# Changing an antibody Fv against a Streptomyces oxidoreductase

The starting design is a 223-residue antibody Fv set against a largely helical surface of its target, a Gfo/Idh/MocA-like oxidoreductase C-terminal domain-containing protein from Streptomyces. All structures and binding outcomes here are computer predictions, not measurements.

The target, possibly one domain of the full protein: MIEMMFSVRPGQGESSGFDLGDITCKGENGVAGSFGHTPDQGMMIYISVTLLLDSLRIFFSGKESAVSFTGADTSFQLDFRRDGKGVVSVSTKGELLGKSSLDDLAHAVLRPALELADGRLSDLPMRDSVRRDYISAVQDFGAAMP

The starting design: VH: QVQLQESGPGLVKPSETLSLTCTVSGFSDDNFNLHWVRQAPGKGLEWLGVIDHSQKTYYNTPFTSRLTISVDTSKNQFSLKLSSVTAADTAVYYCARQNLLYLEHWGQGTLVTVSS VL: EIVLTQSPDFQSVTPKEKVTITCRASQSAGVLFHWYQQKPDQSPKLLIKHVSTLVSGIPSRFSGSGSGTDFTLTINSLEAEDAATYYCQQYDNGRVTFGQGTKLEIK

Backbone model:
């Protein structure tokens, strides 16, 4: 079982497509988060979630057994590996966090992505290119759910 | 603010092709999905199909052989063509813009009557 | 093929009463589930998105809940202006399905 959280860091002034934020990924074997590291692993959160959604969409529909995600402008990393039975292992830097089906993983990512969109993303101007790309990534992900 | 306006002939003869245009204006993003939904008099909403921001189309199964949805992205103009119409195709036709995974902006609708 | 079944089809209600409308999906919807309001001679209007998120500008007397295949729209302390037809909607792999509608009329 995998749970994810996406958040925007407070205190960054007016809302921007380049706002820093954090990803937390929790599984039955461990937790990985971008918060609290030296050097800092905070990331451009909207751009990073966009990349994560796109990477997983391609992974779900393709034949590759693995995909790696690295957050935008950070070293925070998640690795996804599918076994022969369709179970996905999620790890960071070689440390297993947990396992999930493709369907459960897709929902685990989509739910916090939608929450972020309904909350802080909506503070960006309608024409902001980062906002537009995020929305398109959600649309494409929803259309390609396993 | 985004505005959608359906246009086209209000009367179409049986066996002909129903042709509608949805023009998107106002404050608009270039990258959105456009849906067509219809409502027969006194009946519920019926989804017809969508064209996404990559121009990929998805059609509701009963309409697959008769429906074409297209876009002229330079004009933000979307088209619906429904061939071989019968009286059962009489309805108010709506275009609607998808935000995230829901239909937030709707046109006012246009009634198309199929009658000889 | 996804089918959404609403209940009831029609309800005559008194102002200030609590109204509950249910929608059952033939397949699990997760967060891909929404509610629309349509007043006579008007376009549908998005009311609640992603199961329970109230759209900006919609009165707080409206709420949504549910999970899996069972979803509920609640109107606390009904107002006369809430007389309308209500539709549930599920999004699945690029496709949209609407429920058959629930018509509310004020006594």
């Amino acid at each position: 079982m995998i749970e994810m959280m996406f958040s925007v860091r407070p205190g960054q002034g007016e809302s921007s497509g380049f706002d820093l934020g954090d990803i937390t990924c929790k599984g039955e074997n461990g937790v990985a988060g971008s918060f609290g590291h030296t050097p800092d692993q905070g990331m451009m959160i909207y751009i990073s979630v966009t990349l994560l959604l796109d990477s997983l969409r391609i992974f779900f529909s393709g034949k590759e057994s693995a995909v790696s995600f690295t957050g935008a402008d950070t070293s925070f990393q998640l690795d996804f590996r599918r076994d022969g039975k369709g179970v996905v292992s999620v790890s960071t830097k070689g440390e297993l966090l947990g396992k999930s089906s493709l369907d459960d993983l897709a929902h685990a990512v989509l739910r916090p992505a939608l929450e972020l969109a309904d909350g802080r993303l909506s503070d960006l101007p309608m024409r902001d290119s980062v906002r537009r790309d995020y929305i398109s990534a959600v649309q494409d992900f929803g259309a390609a759910m396993p | 603010q985004v505005q959608l306006q359906e246009s086209g002939p209000g009367l179409v003869k049986p066996s002909e092709t129903l042709s509608l245009t949805c023009t998107v204006s106002g404050f608009s993003d270039d990258n959105f999905n456009l849906h067509w939904v219809r409502q027969a008099p006194g009946k519920g909403l019926e989804w017809l199909g969508v064209i996404d921001h990559s121009q990929k189309t998805y059609y509701n199964t009963p309409f697959t052989s008769r429906l074409t949805i297209s876009v002229d992205t330079s004009k933000n103009q979307f088209s619906l063509k429904l061939s071989s119409v019968t009286a059962a195709d009489t309805a108010v036709y709506y275009c609607a813009r998808q935000n995230l995974l829901y239909l937030e902006h709707w046109g006012q609708g246009t009634l198309v009557t199929v009658s000889s | 093929e996804i089918v959404l079944t609403q209940s009831p089809d029609f309800q005559s209600v008194t102002p200030k009463e609590k109204v509950t409308i249910t929608c059952r999906a033939s397949q699990s919807a997760g967060v891909l589930f929404h509610w629309y309001q349509q007043k006579p001679d008007q376009s549908p209007k998005l009311l609640i998105k992603h199961v329970s998120t109230l759209v900006s500008g919609i009165p707080s007397r409206f709420s949504g809940s549910g999970s899996g295949t069972d979803f509920t729209l609640t109107i606390n302390s009904l107002e006369a202006e809430d007389a309308a037809t209500y539709y549930c909607q599920q999004y699945d792999n690029g496709r949209v399905t609407f429920g058959q509608g629930t018509k509310l009329e004020i006594k």

Binder residues carry H: for the heavy chain or L: for the light, and target residues have no prefix. Numbering runs sequentially along each chain, not by an antibody scheme.

H:Leu100 and H:Leu101 in CDR-H3 lie on a nonpolar patch formed by Leu110, Leu114, Ala117, Ile135, Val138 and Gly142. Around it, L:Lys49 and L:His50 engage Asp118, CDR-L3 reaches Met145, and the heavy chain meets Gln139 and Asp140. Each trial alters the best design so far, called the incumbent.

## Trial 1: H:L100M

H:Leu100, which rests against Leu114, Ala117, Ile135 and Val138, becomes methionine. With this change, the binder is predicted to bind far less strongly. No reliable pose emerges, so the new contacts are unknown. Methionine is also nonpolar, which suggests that leucine's shape matters as well as its hydrophobicity.

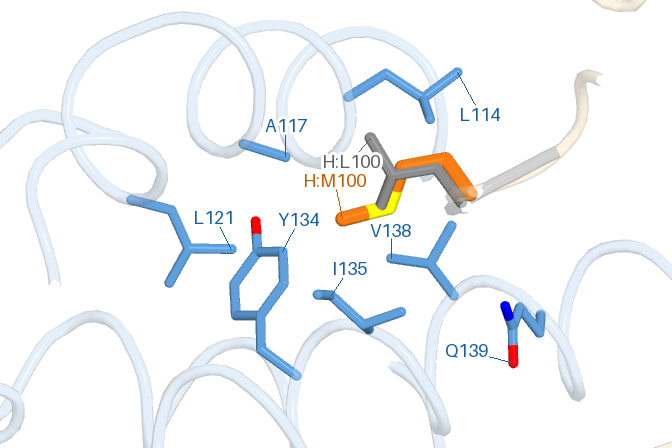
H:L100M near Leu114, Ala117, Ile135 and Val138, with the old side chain in gray, the new one in orange and target residues in blue. Here and below, any dashes link polar atoms that lie close in one sampled model; some don't hold up in repeat predictions, and the text doesn't count them.

## Trial 2: H:L101G

Glycine replaces the neighboring H:Leu101, which covers Leu110, Leu114, Val138 and Gly142. The predicted interface is far worse than the incumbent's, and the binder cannot be placed with confidence. Removing the side chain probably leaves the patch uncovered and loosens the loop.

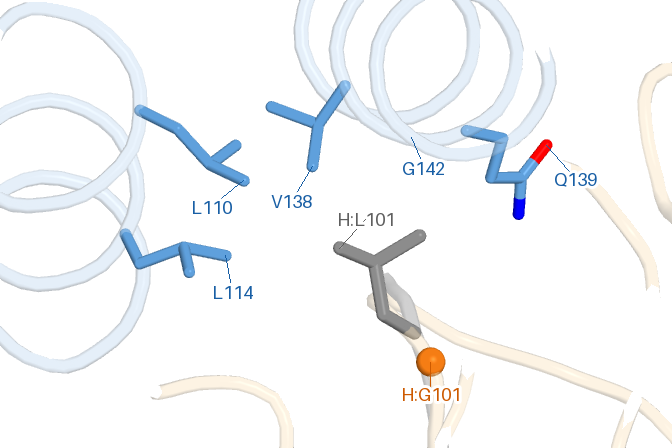
H:L101G laid onto the earlier design's pose, beside Leu110, Leu114, Val138 and Gly142.

## Trial 3: H:Q98N/L:T53Y

In CDR-H3, H:Gln98 hydrogen bonds through its backbone to Gln139 and is shortened to asparagine. In CDR-L2, L:Thr53 grazes Asp118 and grows to tyrosine. On this prediction, the pair would make binding much weaker. With no dependable pose, and neither change tried alone, the cause stays open.

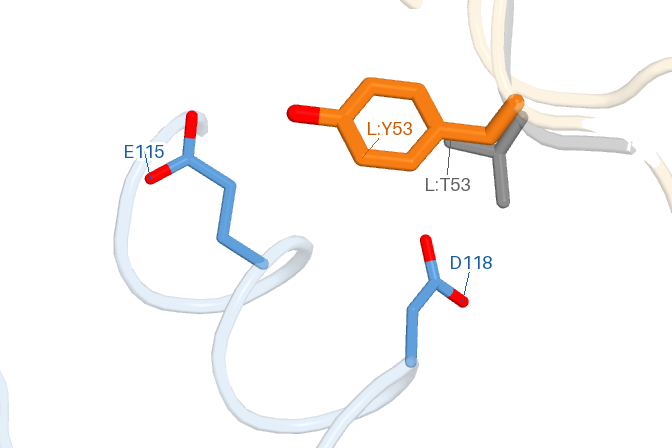
L:T53Y laid onto the earlier design's pose, with Glu115 and Asp118.

## Trial 4: H:N33W/L:N93K

Tryptophan replaces H:Asn33 in CDR-H1, which only brushes Gln139. Lysine replaces L:Asn93 in CDR-L3, which hydrogen bonds to the Met145 backbone. Bearing both, the binder is expected to bind far more strongly, and it becomes the incumbent.

H:Trp33 hydrogen bonds to Gln139 and lies against both it and Ala143, while L:Lys93 bonds to the Pro146 backbone. Elsewhere, H:His53 leaves Ser136, and H:Asp52 no longer sits close to the like-charged Asp140. The broad ring, the longer donor and the eased repulsion could all help, but this trial cannot separate them.

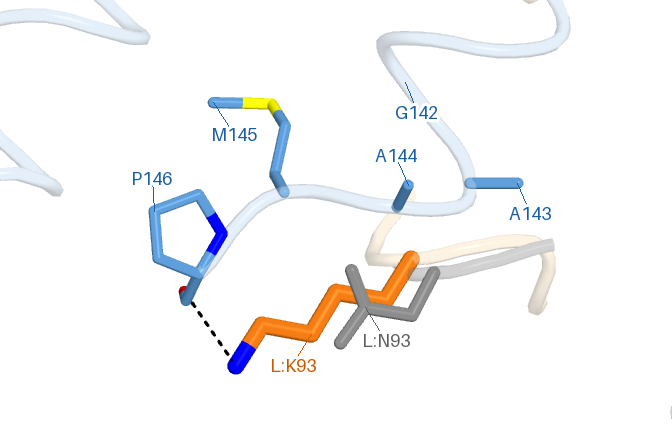
L:N93K beside the target stretch from Gly142 to Pro146.

## Trial 5: L:L32W

L:Leu32, a CDR-L1 residue touching Leu110, becomes tryptophan. The modelled interface comes out far worse than the incumbent's. The ring reaches both Leu110 and Leu114, but H:Leu101 loses Leu110 and Gly142. The extra bulk seems to push that leucine off its seat, a cost that new contacts elsewhere do not repay.

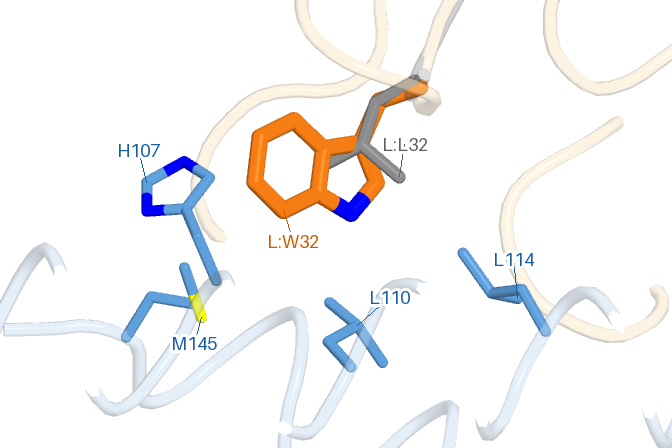
L:L32W with His107, Leu110, Leu114 and Met145.

## Trial 6: H:W33K

Lysine takes the place of H:Trp33, the partner of Gln139 and Ala143. By this calculation, binding would be much weaker. The lysine only skims Gln139, Asp140 and Ala143, forming no salt bridge. A thin, flexible chain apparently cannot supply the indole's combination of flat surface and fixed hydrogen bond donor.

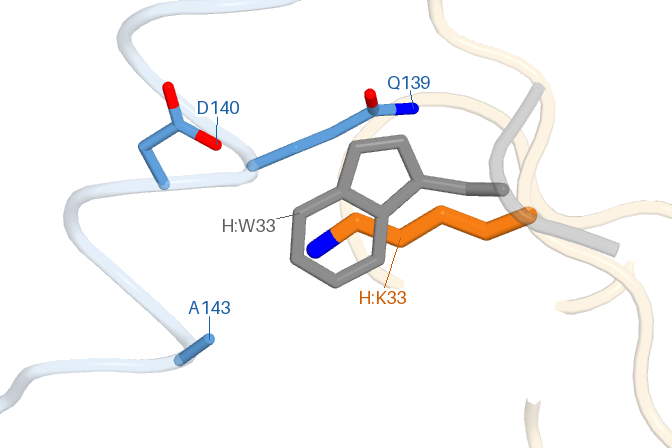
H:W33K with Gln139, Asp140 and Ala143.

## Trial 7: H:H53Y/H:Q98Y

Tyrosines replace H:His53 in CDR-H2, which hydrogen bonds to Asp140, and H:Gln98, now in only faint contact with Gln139. Carrying the pair, the binder is predicted to hold the target far less strongly. It has no trustworthy pose. Either larger side chain might crowd its surroundings, but there are no contacts to check this against.

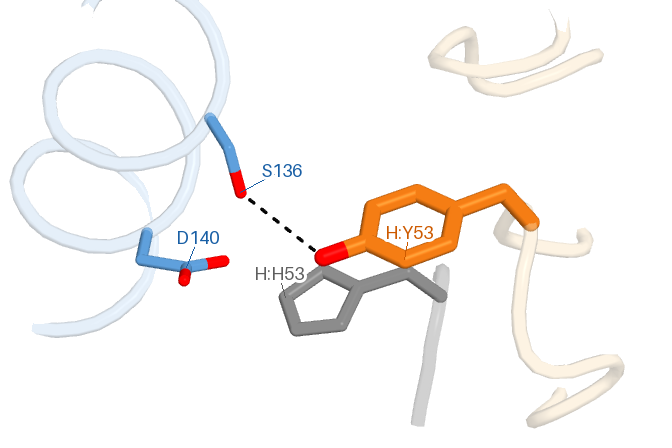
H:H53Y with Ser136 and Asp140.

## Trial 8: L:K93I

L:Lys93, hydrogen bonded to the Pro146 backbone, becomes isoleucine. The computed interface is far poorer than the incumbent's, and the binder's placement turns uncertain. Both asparagine and lysine can donate a side-chain hydrogen bond to the target's backbone here. Isoleucine cannot, which may explain the drop.

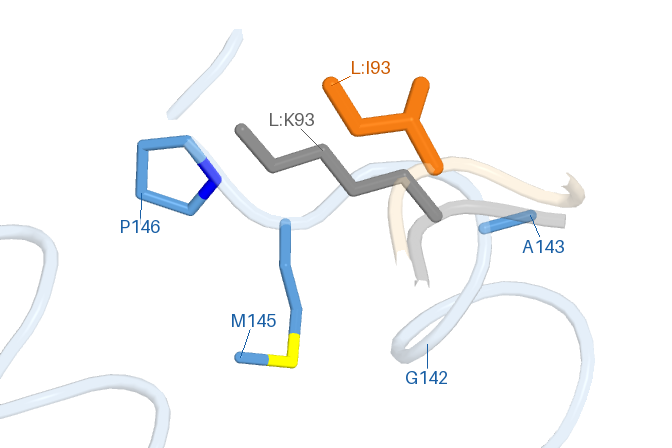
L:K93I with Gly142, Ala143, Met145 and Pro146.

## Trial 9: H:L100K/H:Y102L

H:Leu100, now seated on Ala117, Ile135 and Val138, becomes lysine. H:Tyr102, a CDR-H3 neighbor just within reach of Asp118, becomes leucine. The prediction is for much weaker binding.

H:Lys100 forms a salt bridge with Asp118, and the loop gains hydrogen bonds to Gln139. However, the old nonpolar packing disappears, H:Leu102 finds no lasting contact, and L:His50 and L:Lys93 lose their hydrogen bonds. The new polar contacts appear to be worth less than what they displace.

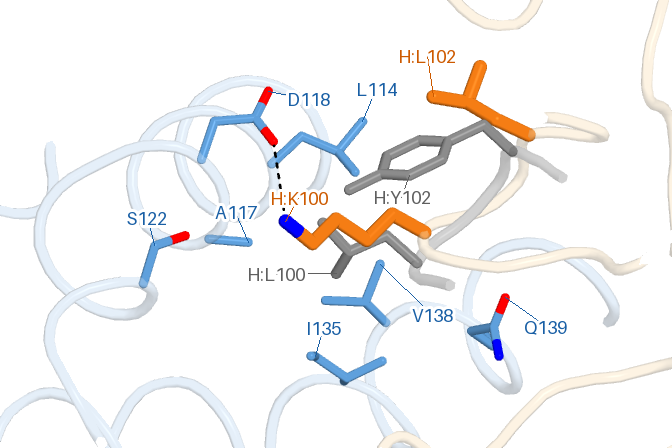
H:L100K/H:Y102L with Ala117, Asp118, Ile135, Val138 and Gln139.

## Trial 10: H:L100Y

The same leucine, on Ala117, Ile135 and Val138, changes to tyrosine. With this ring, the binder is expected to bind less strongly, though the loss is milder than in the earlier trials at this position. Tyrosine keeps all three contacts and adds Leu114, yet L:Lys93 loses its bond to Pro146. Accommodating the ring may shift the binder enough to disturb that edge.

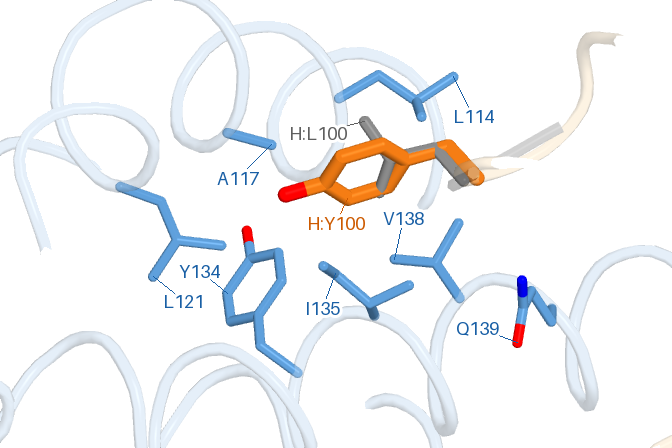
H:L100Y with Leu114, Ala117, Ile135 and Val138.

## Trial 11: L:F33L

L:Phe33 in CDR-L1, which makes no consistent contact with the target, becomes leucine. The predicted interface is far better than the incumbent's, and the change is carried forward.

The leucine makes no consistent contact either, but L:Tyr91 gains a hydrogen bond to the Ala143 backbone. The effect is presumably indirect: a smaller side chain may let nearby loops settle differently. The contacts alone do not establish why the gain is so large.

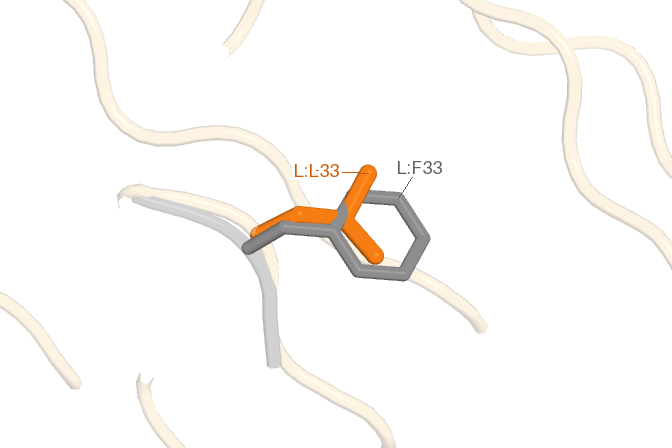
L:F33L, with no target residue close enough to be drawn.

## Trial 12: H:L100V/H:L101V

Valines replace both CDR-H3 leucines, which together cover Leu110, Ala117, Ile135, Val138 and Gly142. As modelled, this would weaken binding greatly. Both valines make only glancing contact, H:Phe27 leaves Arg127, and L:Tyr91 and L:Lys93 lose their bonds to the target's backbone. Valine is one carbon smaller and probably falls short of the patch.

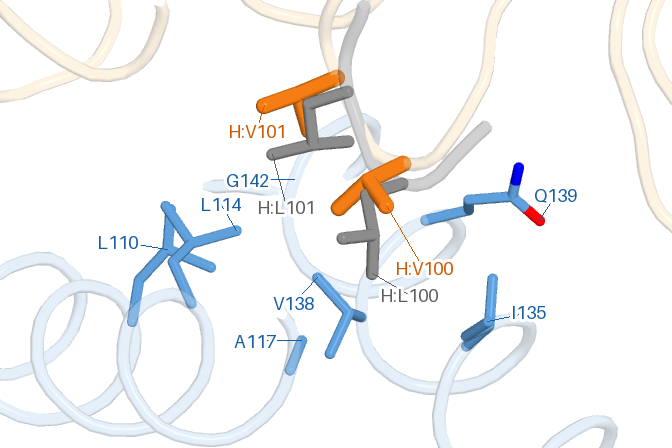
H:L100V/H:L101V with Leu110, Leu114, Ile135 and Val138.

## Trial 13: H:L100I/L:H50L

H:Leu100, on Ala117, Ile135 and Val138, becomes isoleucine. L:His50 in CDR-L2, which touches Leu114 and hydrogen bonds to Asp118, becomes leucine. Bearing these changes, the binder is predicted to bind far less tightly.

H:Ile100 retains only Val138. L:Leu50 keeps Leu114 but cannot bond to Asp118, which pairs with H:Tyr102 instead. H:Trp33 and L:Tyr91 also lose their hydrogen bonds. The altered branching, the missing histidine or both could be responsible.

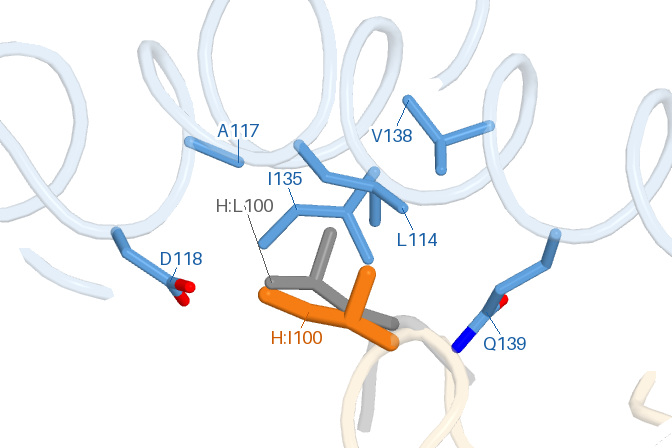
H:L100I with Leu114, Ala117, Ile135 and Val138.

## Trial 14: H:W33H/L:L32P

Histidine replaces H:Trp33, which lies on Gln139 and Ala143, and proline replaces L:Leu32, which touches Leu110. The computed interface falls far below the incumbent's, with no convincing pose. Histidine offers less surface and proline may distort CDR-L1, but their separate effects are unknown.

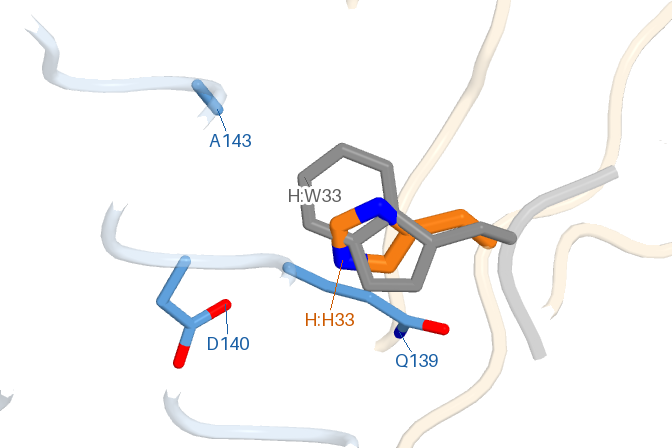
H:W33H with Gln139, Asp140 and Ala143.

## Trial 15: L:G30D

L:Gly30 in CDR-L1, which has no regular partner on the target, becomes aspartate. On this prediction, binding would be stronger, and the change is kept. L:Asp30 rests against His107 and Arg111 and forms a salt bridge with the arginine. The likely benefit is a complementary charge at the rim, added without giving up an existing contact.

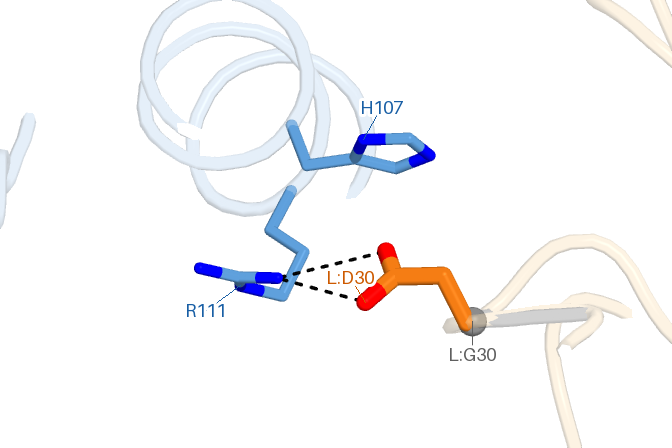
L:G30D with His107 and Arg111.

## The final design: H:N33W/L:G30D/L:F33L/L:N93K

The best design of the series combines the changes from trials 4, 11 and 15. Its interface is modelled with confidence, and its predicted binding is far better than that of the start.

Its sequence: VH: QVQLQESGPGLVKPSETLSLTCTVSGFSDDNFWLHWVRQAPGKGLEWLGVIDHSQKTYYNTPFTSRLTISVDTSKNQFSLKLSSVTAADTAVYYCARQNLLYLEHWGQGTLVTVSS VL: EIVLTQSPDFQSVTPKEKVTITCRASQSADVLLHWYQQKPDQSPKLLIKHVSTLVSGIPSRFSGSGSGTDFTLTINSLEAEDAATYYCQQYDKGRVTFGQGTKLEIK

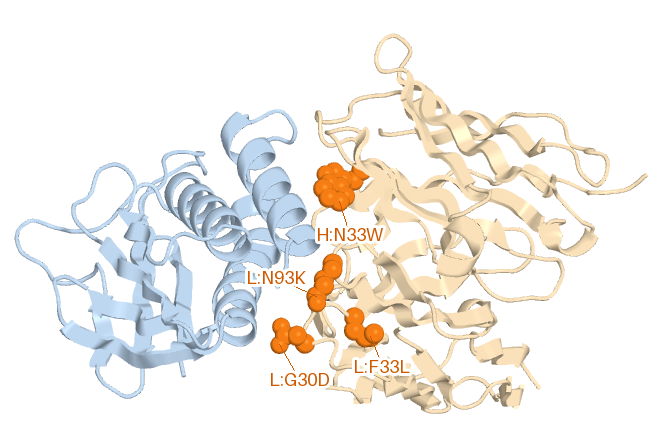
The whole final complex, with the target in pale blue, the binder in pale orange and side chains that differ from the start as orange spheres.

## What this target wants from a binder

At the center, the predictions favor leucines at H:100 and H:101, covering the nonpolar patch around Leu110, Leu114, Ile135 and Val138. Every variant that alters either one fares worse, even when the replacement is hydrophobic.

Around that center, they favor side chains that meet the target's polar groups: tryptophan at H:33 on Gln139 and Ala143, a donor such as lysine at L:93 for the Pro146 backbone, and aspartate at L:30 facing Arg111. L:Lys49 and L:His50 hold Asp118, though neither is tested alone. Away from direct contact, leucine is preferred to phenylalanine at L:33.

The predictions argue against adding bulk at L:32, shortening the central leucines or putting isoleucine at L:93. They also suggest adding salt bridges from unused positions at the rim, where the nonpolar packing can stay intact.